Mutating a minibinder against a Sporomusaceae coil containing protein

The target is a coil containing protein from Sporomusaceae, or possibly one domain of it.

Target sequence: MSTKLTVPDNPTPAQLQYLLSVCSNEMARLGDIVAGYKQDSATKAIRLKRAQARATVKYKGQGNVDYIKALVEIDEDVIAAVDLLDYAEGVYILAKAELDGYDAQFVALRKIAEIRKQEMRSLNG

Starting binder: SISDANLARILKAIAIILKQIANGKAKANIEETLEKVKSLSQKYKKELEEEPDPNMVLMKRIEKNLAEAEKQLAEV

All structures and outcomes here are computed predictions, and none has been measured in the lab.

The first design, Q20F+A74K, is predicted to bind far better than the start. In the binder's first helix, Gln20 hydrogen bonds to the target's Asn64 and lies against Tyr67. Phe20 gives up the hydrogen bond but offers that tyrosine an aromatic ring, plausibly a better partner. Binder position 74, in the third helix, has no lasting target contact as either residue. The pose also shifts: the binder's Ile10 reaches the target's Ile79, while its Lys12 loses a salt bridge to Glu73. Phe20 is the likelier contributor, though neither mutation is isolated. Both carry forward into the running best.

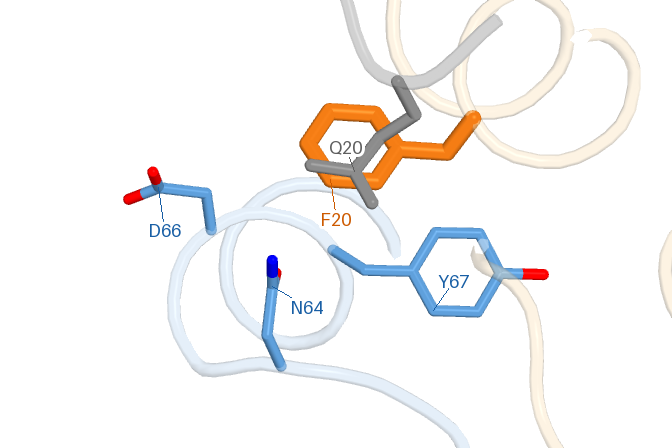
Q20F beside the target's Asn64, Asp66 and Tyr67, with the old side chain in gray, the new one in orange and target residues in blue. Dashes in these pictures mark polar contacts in a single prediction; some don't hold up in repeat predictions, and the text doesn't count them.

N6H+F20A gives a large predicted loss against the running best, and the complex cannot be modelled reliably. Asn6, early in the first helix, had rested on the target's Val82. Alanine at binder position 20 leaves only a methyl group where a ring met the target's Tyr67, which could be costly, but the histidine may also play a part.

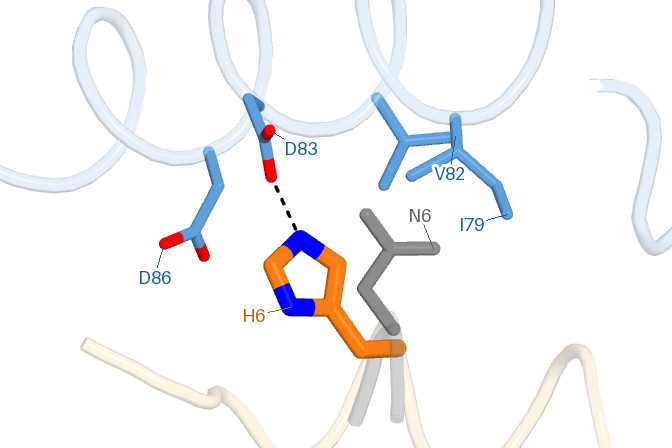
N6H with the target's Ile79, Val82, Asp83 and Asp86.

With N6D+F20Y, predicted affinity decreases sharply, and no dependable pose emerges. Aspartate at binder position 6 would bring a negative charge near the target's Asp83 and Asp86, where repulsion is likely. Tyr20 keeps the binder's ring but adds a hydroxyl that needs water or a hydrogen bonding partner. Either could be responsible.

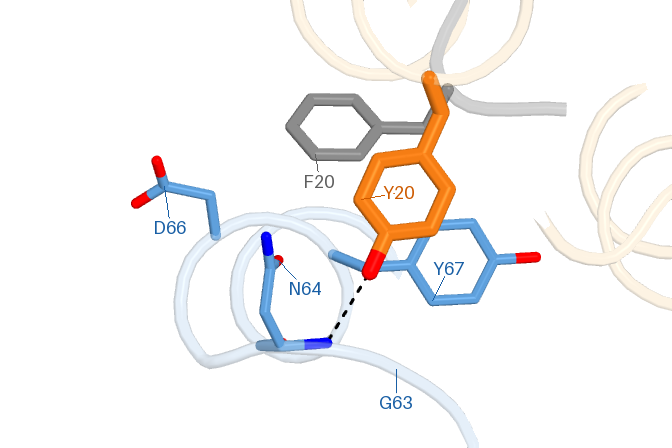
F20Y with the target's Gly63, Asn64, Asp66 and Tyr67.

N6H+E51S is predicted to bind much worse, with the binder's placement uncertain. Its Glu51 sits in a loop and had no persistent contact with the target, so the only interface residue changed is Asn6, beside the target's Val82. That casts suspicion on histidine, but the loop mutation could act indirectly, and the contacts cannot settle it.

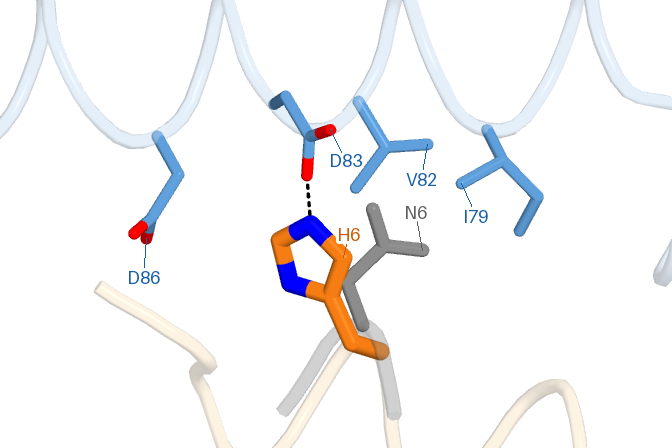
N6H among the target's Ile79, Val82, Asp83 and Asp86.

R9Y+T33A brings a large predicted loss and no trustworthy complex. Arg9, in the binder's first helix, lies along the target's Glu73, forming a salt bridge with its side chain and a hydrogen bond with its backbone. Tyrosine cannot supply that positive charge. Thr33, in the second helix, only grazed the target's Gln62, Tyr67 and Leu71, so losing arginine seems the more likely cause.

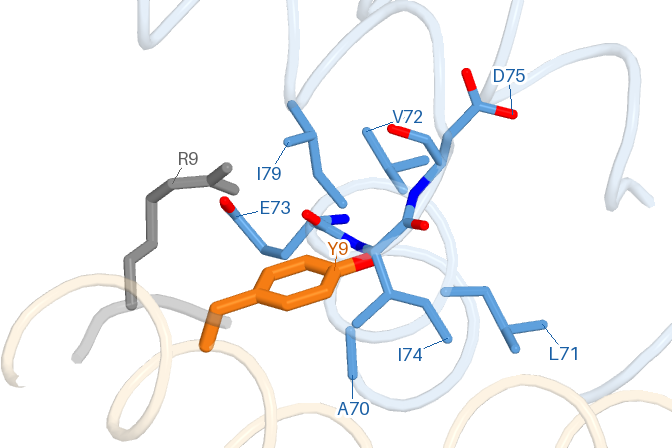
R9Y laid onto the earlier design's pose, near target residues including Ala70, Glu73, Ile74 and Ile79.

For F20L+K27L, predicted affinity decreases steeply. Leu20 still meets the target's Tyr67, though without an aromatic face. Lys27, in the loop between the binder's first two helices, had lain against the target's Gln62 and Gly63, with a backbone-to-backbone hydrogen bond to Gln62. Leu27 leaves these for Tyr67, and the binder's Ile17 loses its own contact with that tyrosine. The old salt bridge from binder Lys12 to target Glu73 returns, but apparently cannot compensate. Simply surrounding Tyr67 with hydrophobic side chains does not seem to be enough.

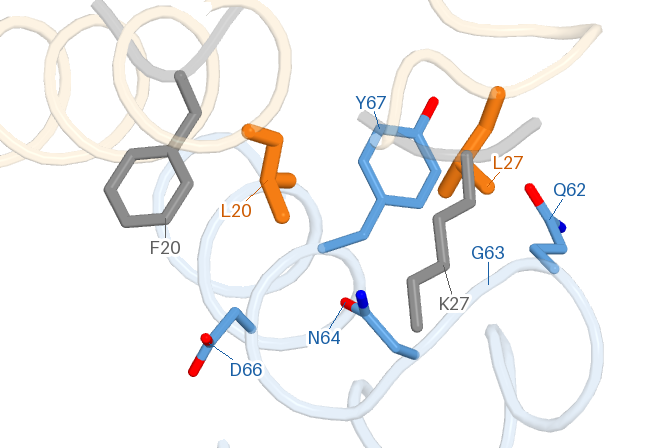
K27L and F20L with the target's Gln62, Gly63, Asn64, Asp66 and Tyr67, the old binder laid onto the new pose.

N6I+T33E is predicted to bind far worse, and its pose is unresolved. Isoleucine at binder position 6 might suit the target's Val82, but offers nothing to the nearby aspartates. Glu33 would replace the binder's small threonine with a longer, charged side chain near the target's Tyr67 and Leu71. Burying that charge could be expensive, although the two effects cannot be separated.

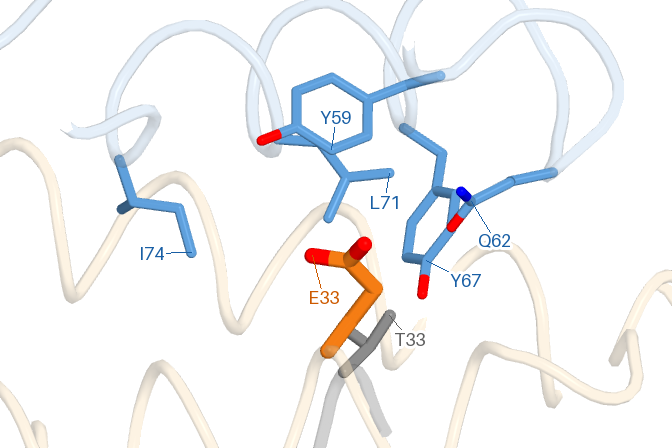
T33E laid onto the earlier design's pose, with the target's Tyr59, Gln62, Tyr67, Leu71 and Ile74.

A large predicted loss follows R9G+Y44H, with no reliable binding arrangement. Glycine removes the binder side chain that paired with the target's Glu73, and it also tends to destabilize helices. Tyr44, in the binder's second helix, only brushed the target's Ile79, so histidine there has less direct contact to lose.

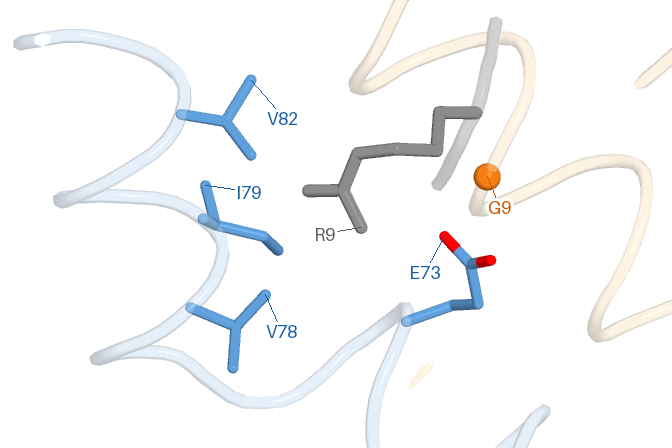
R9G with the target's Glu73, Val78, Ile79 and Val82.

R9G+L40M is also predicted to bind much worse. Here a pose is found, but it has moved. Gly9 retains none of arginine's interactions with the target's Glu73, and Met40, in the second helix, lacks the contact leucine made with the target's Ile74. The binder's Ser3, Asn6 and Ala13 also lose contact with the target's Asp86, Val82 and Glu73, respectively. Removing a salt bridge and a hydrophobic contact together appears to loosen this whole end of the interface.

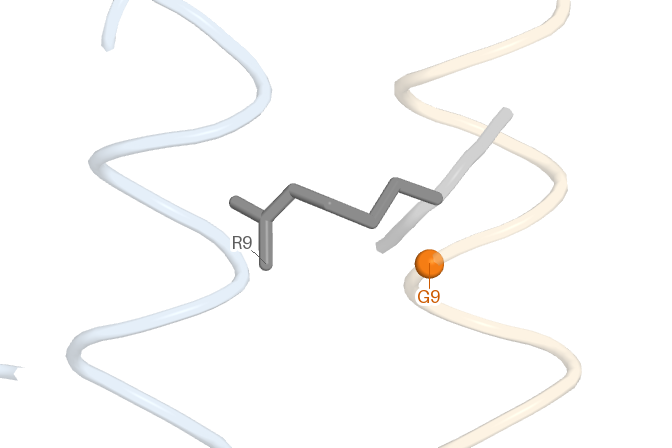
R9G with the old binder laid onto the new pose, and no target residue close enough to be drawn.

With T33L+K36M, predicted affinity decreases heavily and the binder finds no convincing position. Lys36, in its second helix, hydrogen bonds to the target's Tyr59, lies against Ile74 and forms a salt bridge with Glu76. Methionine can mimic lysine's hydrocarbon stem but not its charged tip, so those polar interactions are probably missed. Leu33 may also crowd a spot where threonine just skimmed the target.

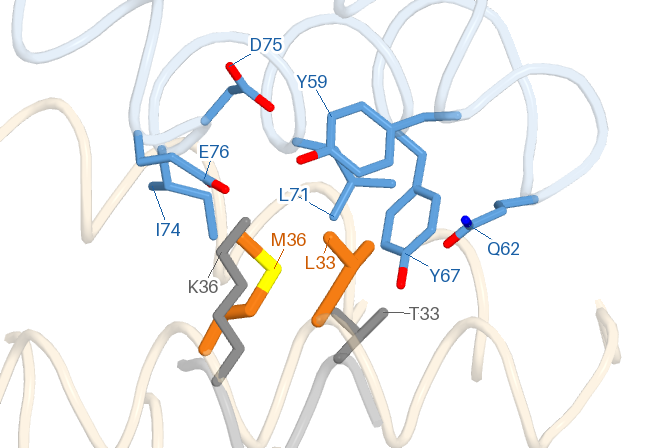
K36M and T33L laid onto the earlier design's pose, near target residues including Tyr59, Tyr67, Leu71, Ile74 and Glu76.

R9K+I21L produces a large predicted loss, again without a credible pose. Lysine preserves the charge at binder position 9, but it is shorter than arginine and lacks the broad guanidinium group, so it may not reach both the side chain and backbone of the target's Glu73. Ile21, late in the binder's first helix, only lightly touched the target's Tyr67. Charge alone may be insufficient at position 9, though Leu21 could share the blame.

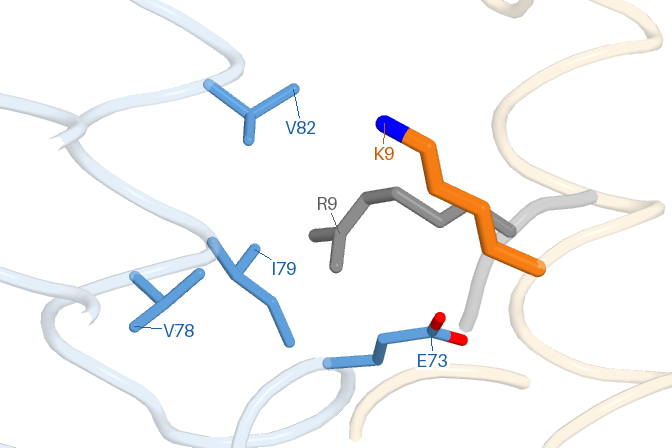
R9K with the target's Glu73, Val78, Ile79 and Val82.

N6Q+F20I is predicted to bind far worse, and its placement is too uncertain to read contacts from. Glutamine lengthens the binder's amide beside the target's Val82, while isoleucine puts a branched side chain where a flat ring met Tyr67. Every replacement of Phe20 so far accompanies a predicted loss, which suggests a preference for phenylalanine, although each comes with another mutation.

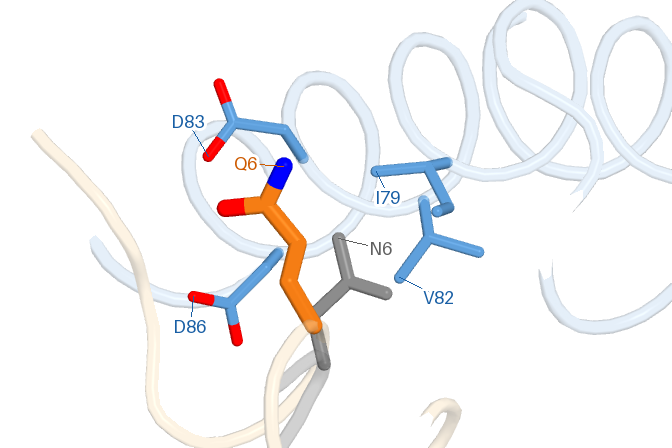
N6Q with the target's Ile79, Val82, Asp83 and Asp86.

N6H+E31K gives a clear predicted gain. Where the binder's Asn6 rested on the target's Val82, His6 lies against both Ile79 and Val82 and hydrogen bonds to Asp83. A polar ring suits this border between hydrophobic and acidic surface. Position 31, in the binder's second helix, makes no lasting target contact before or after. The binder's Ile21 and Leu40 settle onto the target's Tyr67 and Ile79, respectively, while its Ser3 loses a hydrogen bond to Asp86. Arg9 lies less closely along the target's Glu73 but keeps the salt bridge.

Histidine cannot simply take the credit, since it accompanied large predicted losses with F20A and E51S. Its partner mutation seems to matter, in a way the contacts do not explain. Both mutations carry forward into the new running best.

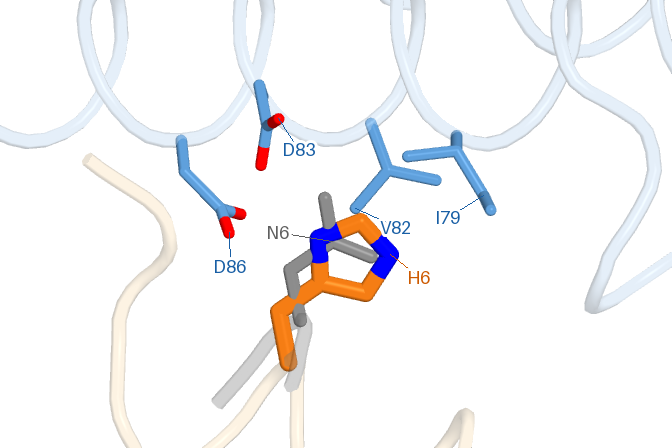
N6H beside the target's Ile79, Val82, Asp83 and Asp86.

I2P+K27E leaves predicted affinity about the same as the running best. Near the binder's N-terminus, Pro2 grazes the target's Asp83 just as isoleucine did. Glu27 keeps the contacts with the target's Gln62 and Gly63, including the backbone hydrogen bond, despite reversing the charge. This loop position seems to work through its backbone, though the earlier design with leucine suggests that not every side chain keeps it in place. Neither mutation is kept.

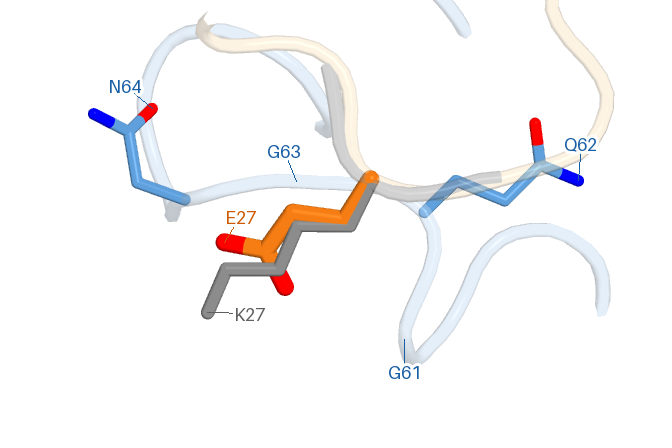
K27E with the target's Gly61, Gln62, Gly63 and Asn64.

I2Y+A13I is predicted to bind worse. Both new side chains add contacts: Tyr2 lies against the target's Asp86 and hydrogen bonds to it, and Ile13, midway along the first helix, reaches the target's Ile74 as well as alanine's partners, Ala70 and Glu73. However, the binder's His6 comes away from the target's Ile79 and Val82, and its Ile16 from Ala70. The added bulk may prop the helix off the surface, with local gains paid for by its neighbors.

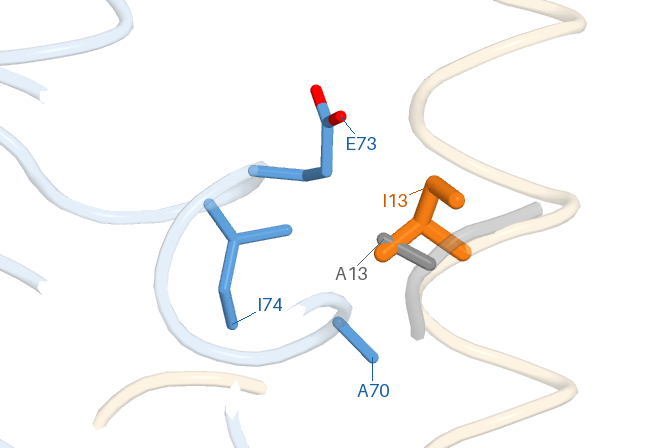
A13I with the target's Ala70, Glu73 and Ile74.

For I16T+V37A, predicted affinity is essentially unchanged. Thr16, in the binder's first helix, still meets the target's Ala70, so a smaller branched residue appears sufficient. Ala37, in the second helix, gives up valine's marginal contact with the target's Ile74, while the binder's Phe20 picks up Asp66. Both positions seem to tolerate trimming, and the running best stands.

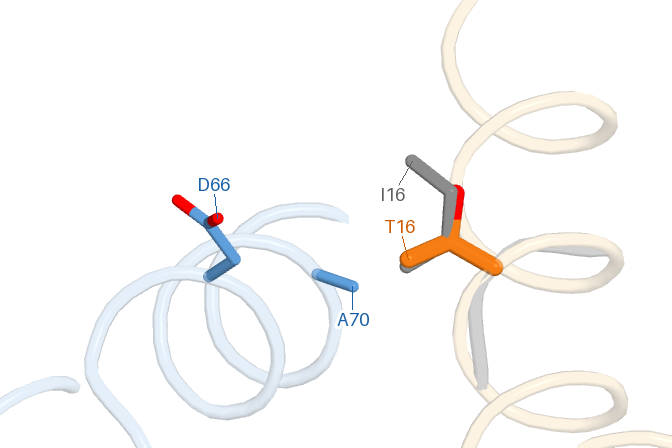
I16T with the target's Asp66 and Ala70.

H6V+A26D is predicted to bind about as well as the running best. Val6 lies against the target's Val82 and Asp86, without histidine's contacts to Ile79 and Asp83, and the binder's Ser3 regains its hydrogen bond to Asp86. In the binder's loop, Asp26 loses alanine's contact with the target's Tyr67, and neighboring Lys27 detaches from Gln62. Gains near the N-terminus may offset these losses. Neither histidine nor the loop's backbone hydrogen bond looks indispensable, but the pair is not adopted.

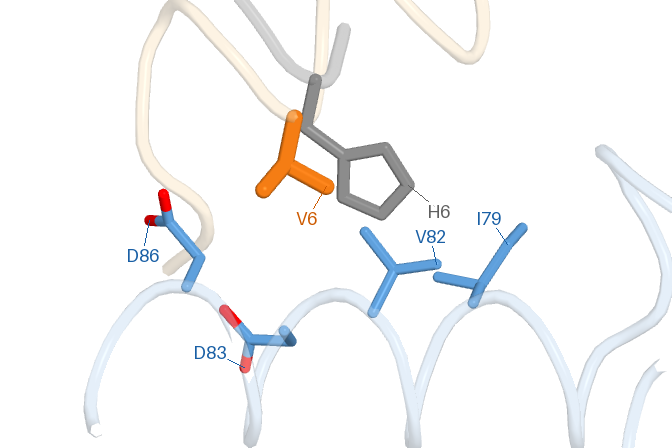
H6V with the target's Ile79, Val82, Asp83 and Asp86.

K25R+L40I makes little difference to predicted affinity and is not kept. Arg25, in the binder's loop, skims the target's Gly63 as lysine did, and now Asn64 too. Ile40 holds on to the target's Ile74 but loses Ile79. Since Met40 lost touch in a much poorer design, contact with Ile74 may be what counts here, although that design also lacked Arg9.

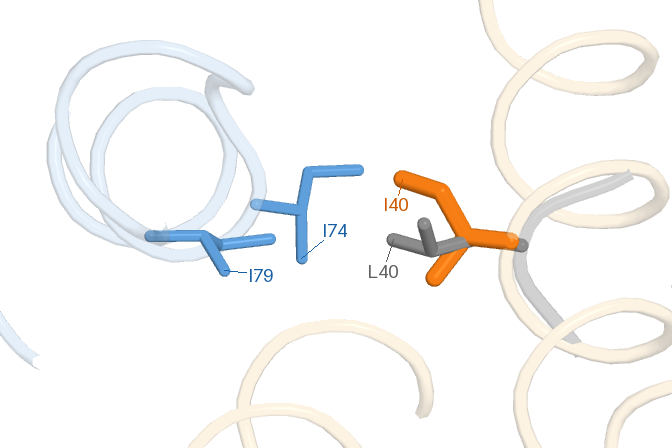
L40I with the target's Ile74 and Ile79.

N29G+Y44L yields no appreciable predicted gain or loss. In the binder's loop, Gly29 keeps only a glancing contact with the target's Gln62, which asparagine had rested against. Leu44 drops tyrosine's faint contact with the target's Ile79. The binder's Phe20 and Lys36 also lose touch with the target's Asn64 and Ile74, respectively, suggesting that these contacts are secondary. The running best is unchanged.

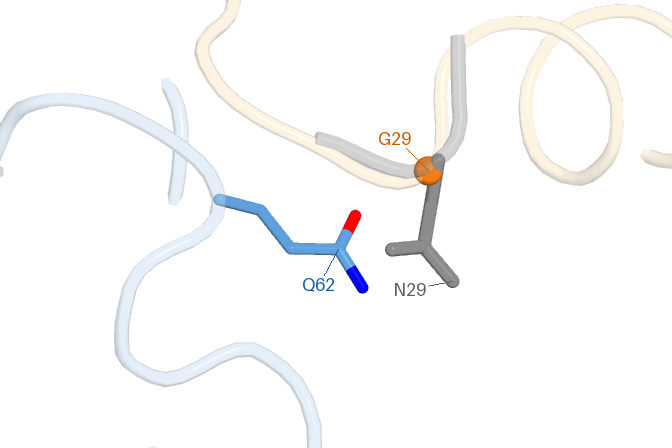
N29G with the target's Gln62.

The best design overall is N6H+Q20F+E31K+A74K, which has a confidently modelled interface and is predicted to bind far better than the start.

Final binder: SISDAHLARILKAIAIILKFIANGKAKANIKETLEKVKSLSQKYKKELEEEPDPNMVLMKRIEKNLAEAEKQLKEV

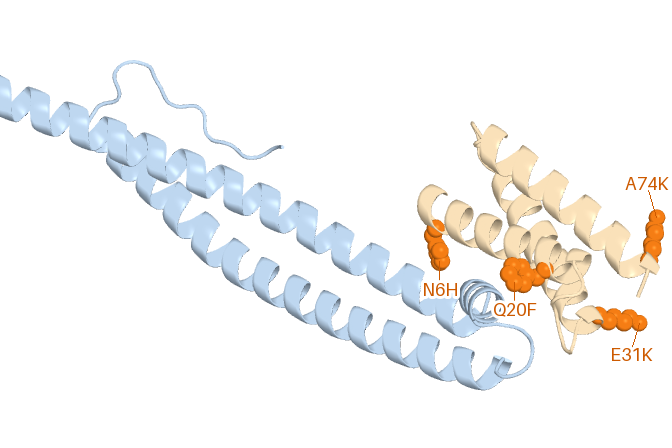
The whole final complex, with the target in pale blue, the binder in pale orange and the side chains that differ from the start as orange spheres.

The predictions favor a binder that covers the target's hydrophobic strip of Tyr67, Ala70, Leu71, Ile74 and Ile79. Phenylalanine at binder position 20 suits the tyrosine, supported by Ile17 and Ile21. Further along, Ile10 and leucine or isoleucine at 40 provide hydrophobic contact, while position 13 seems best kept small. Around this strip, the models favor Arg9 for the target's Glu73, and Lys36 for its Tyr59 and Glu76. Histidine or valine can serve at binder position 6, depending on accompanying mutations, and the loop around position 27 allows some variation where it meets the target's Gln62.

The predictions argue against replacing the binder's Phe20, Arg9 or Lys36, adding bulk at 13, or placing an acid at 6 or 33. Because every design changes two residues at once, these preferences remain inferences from paired mutations.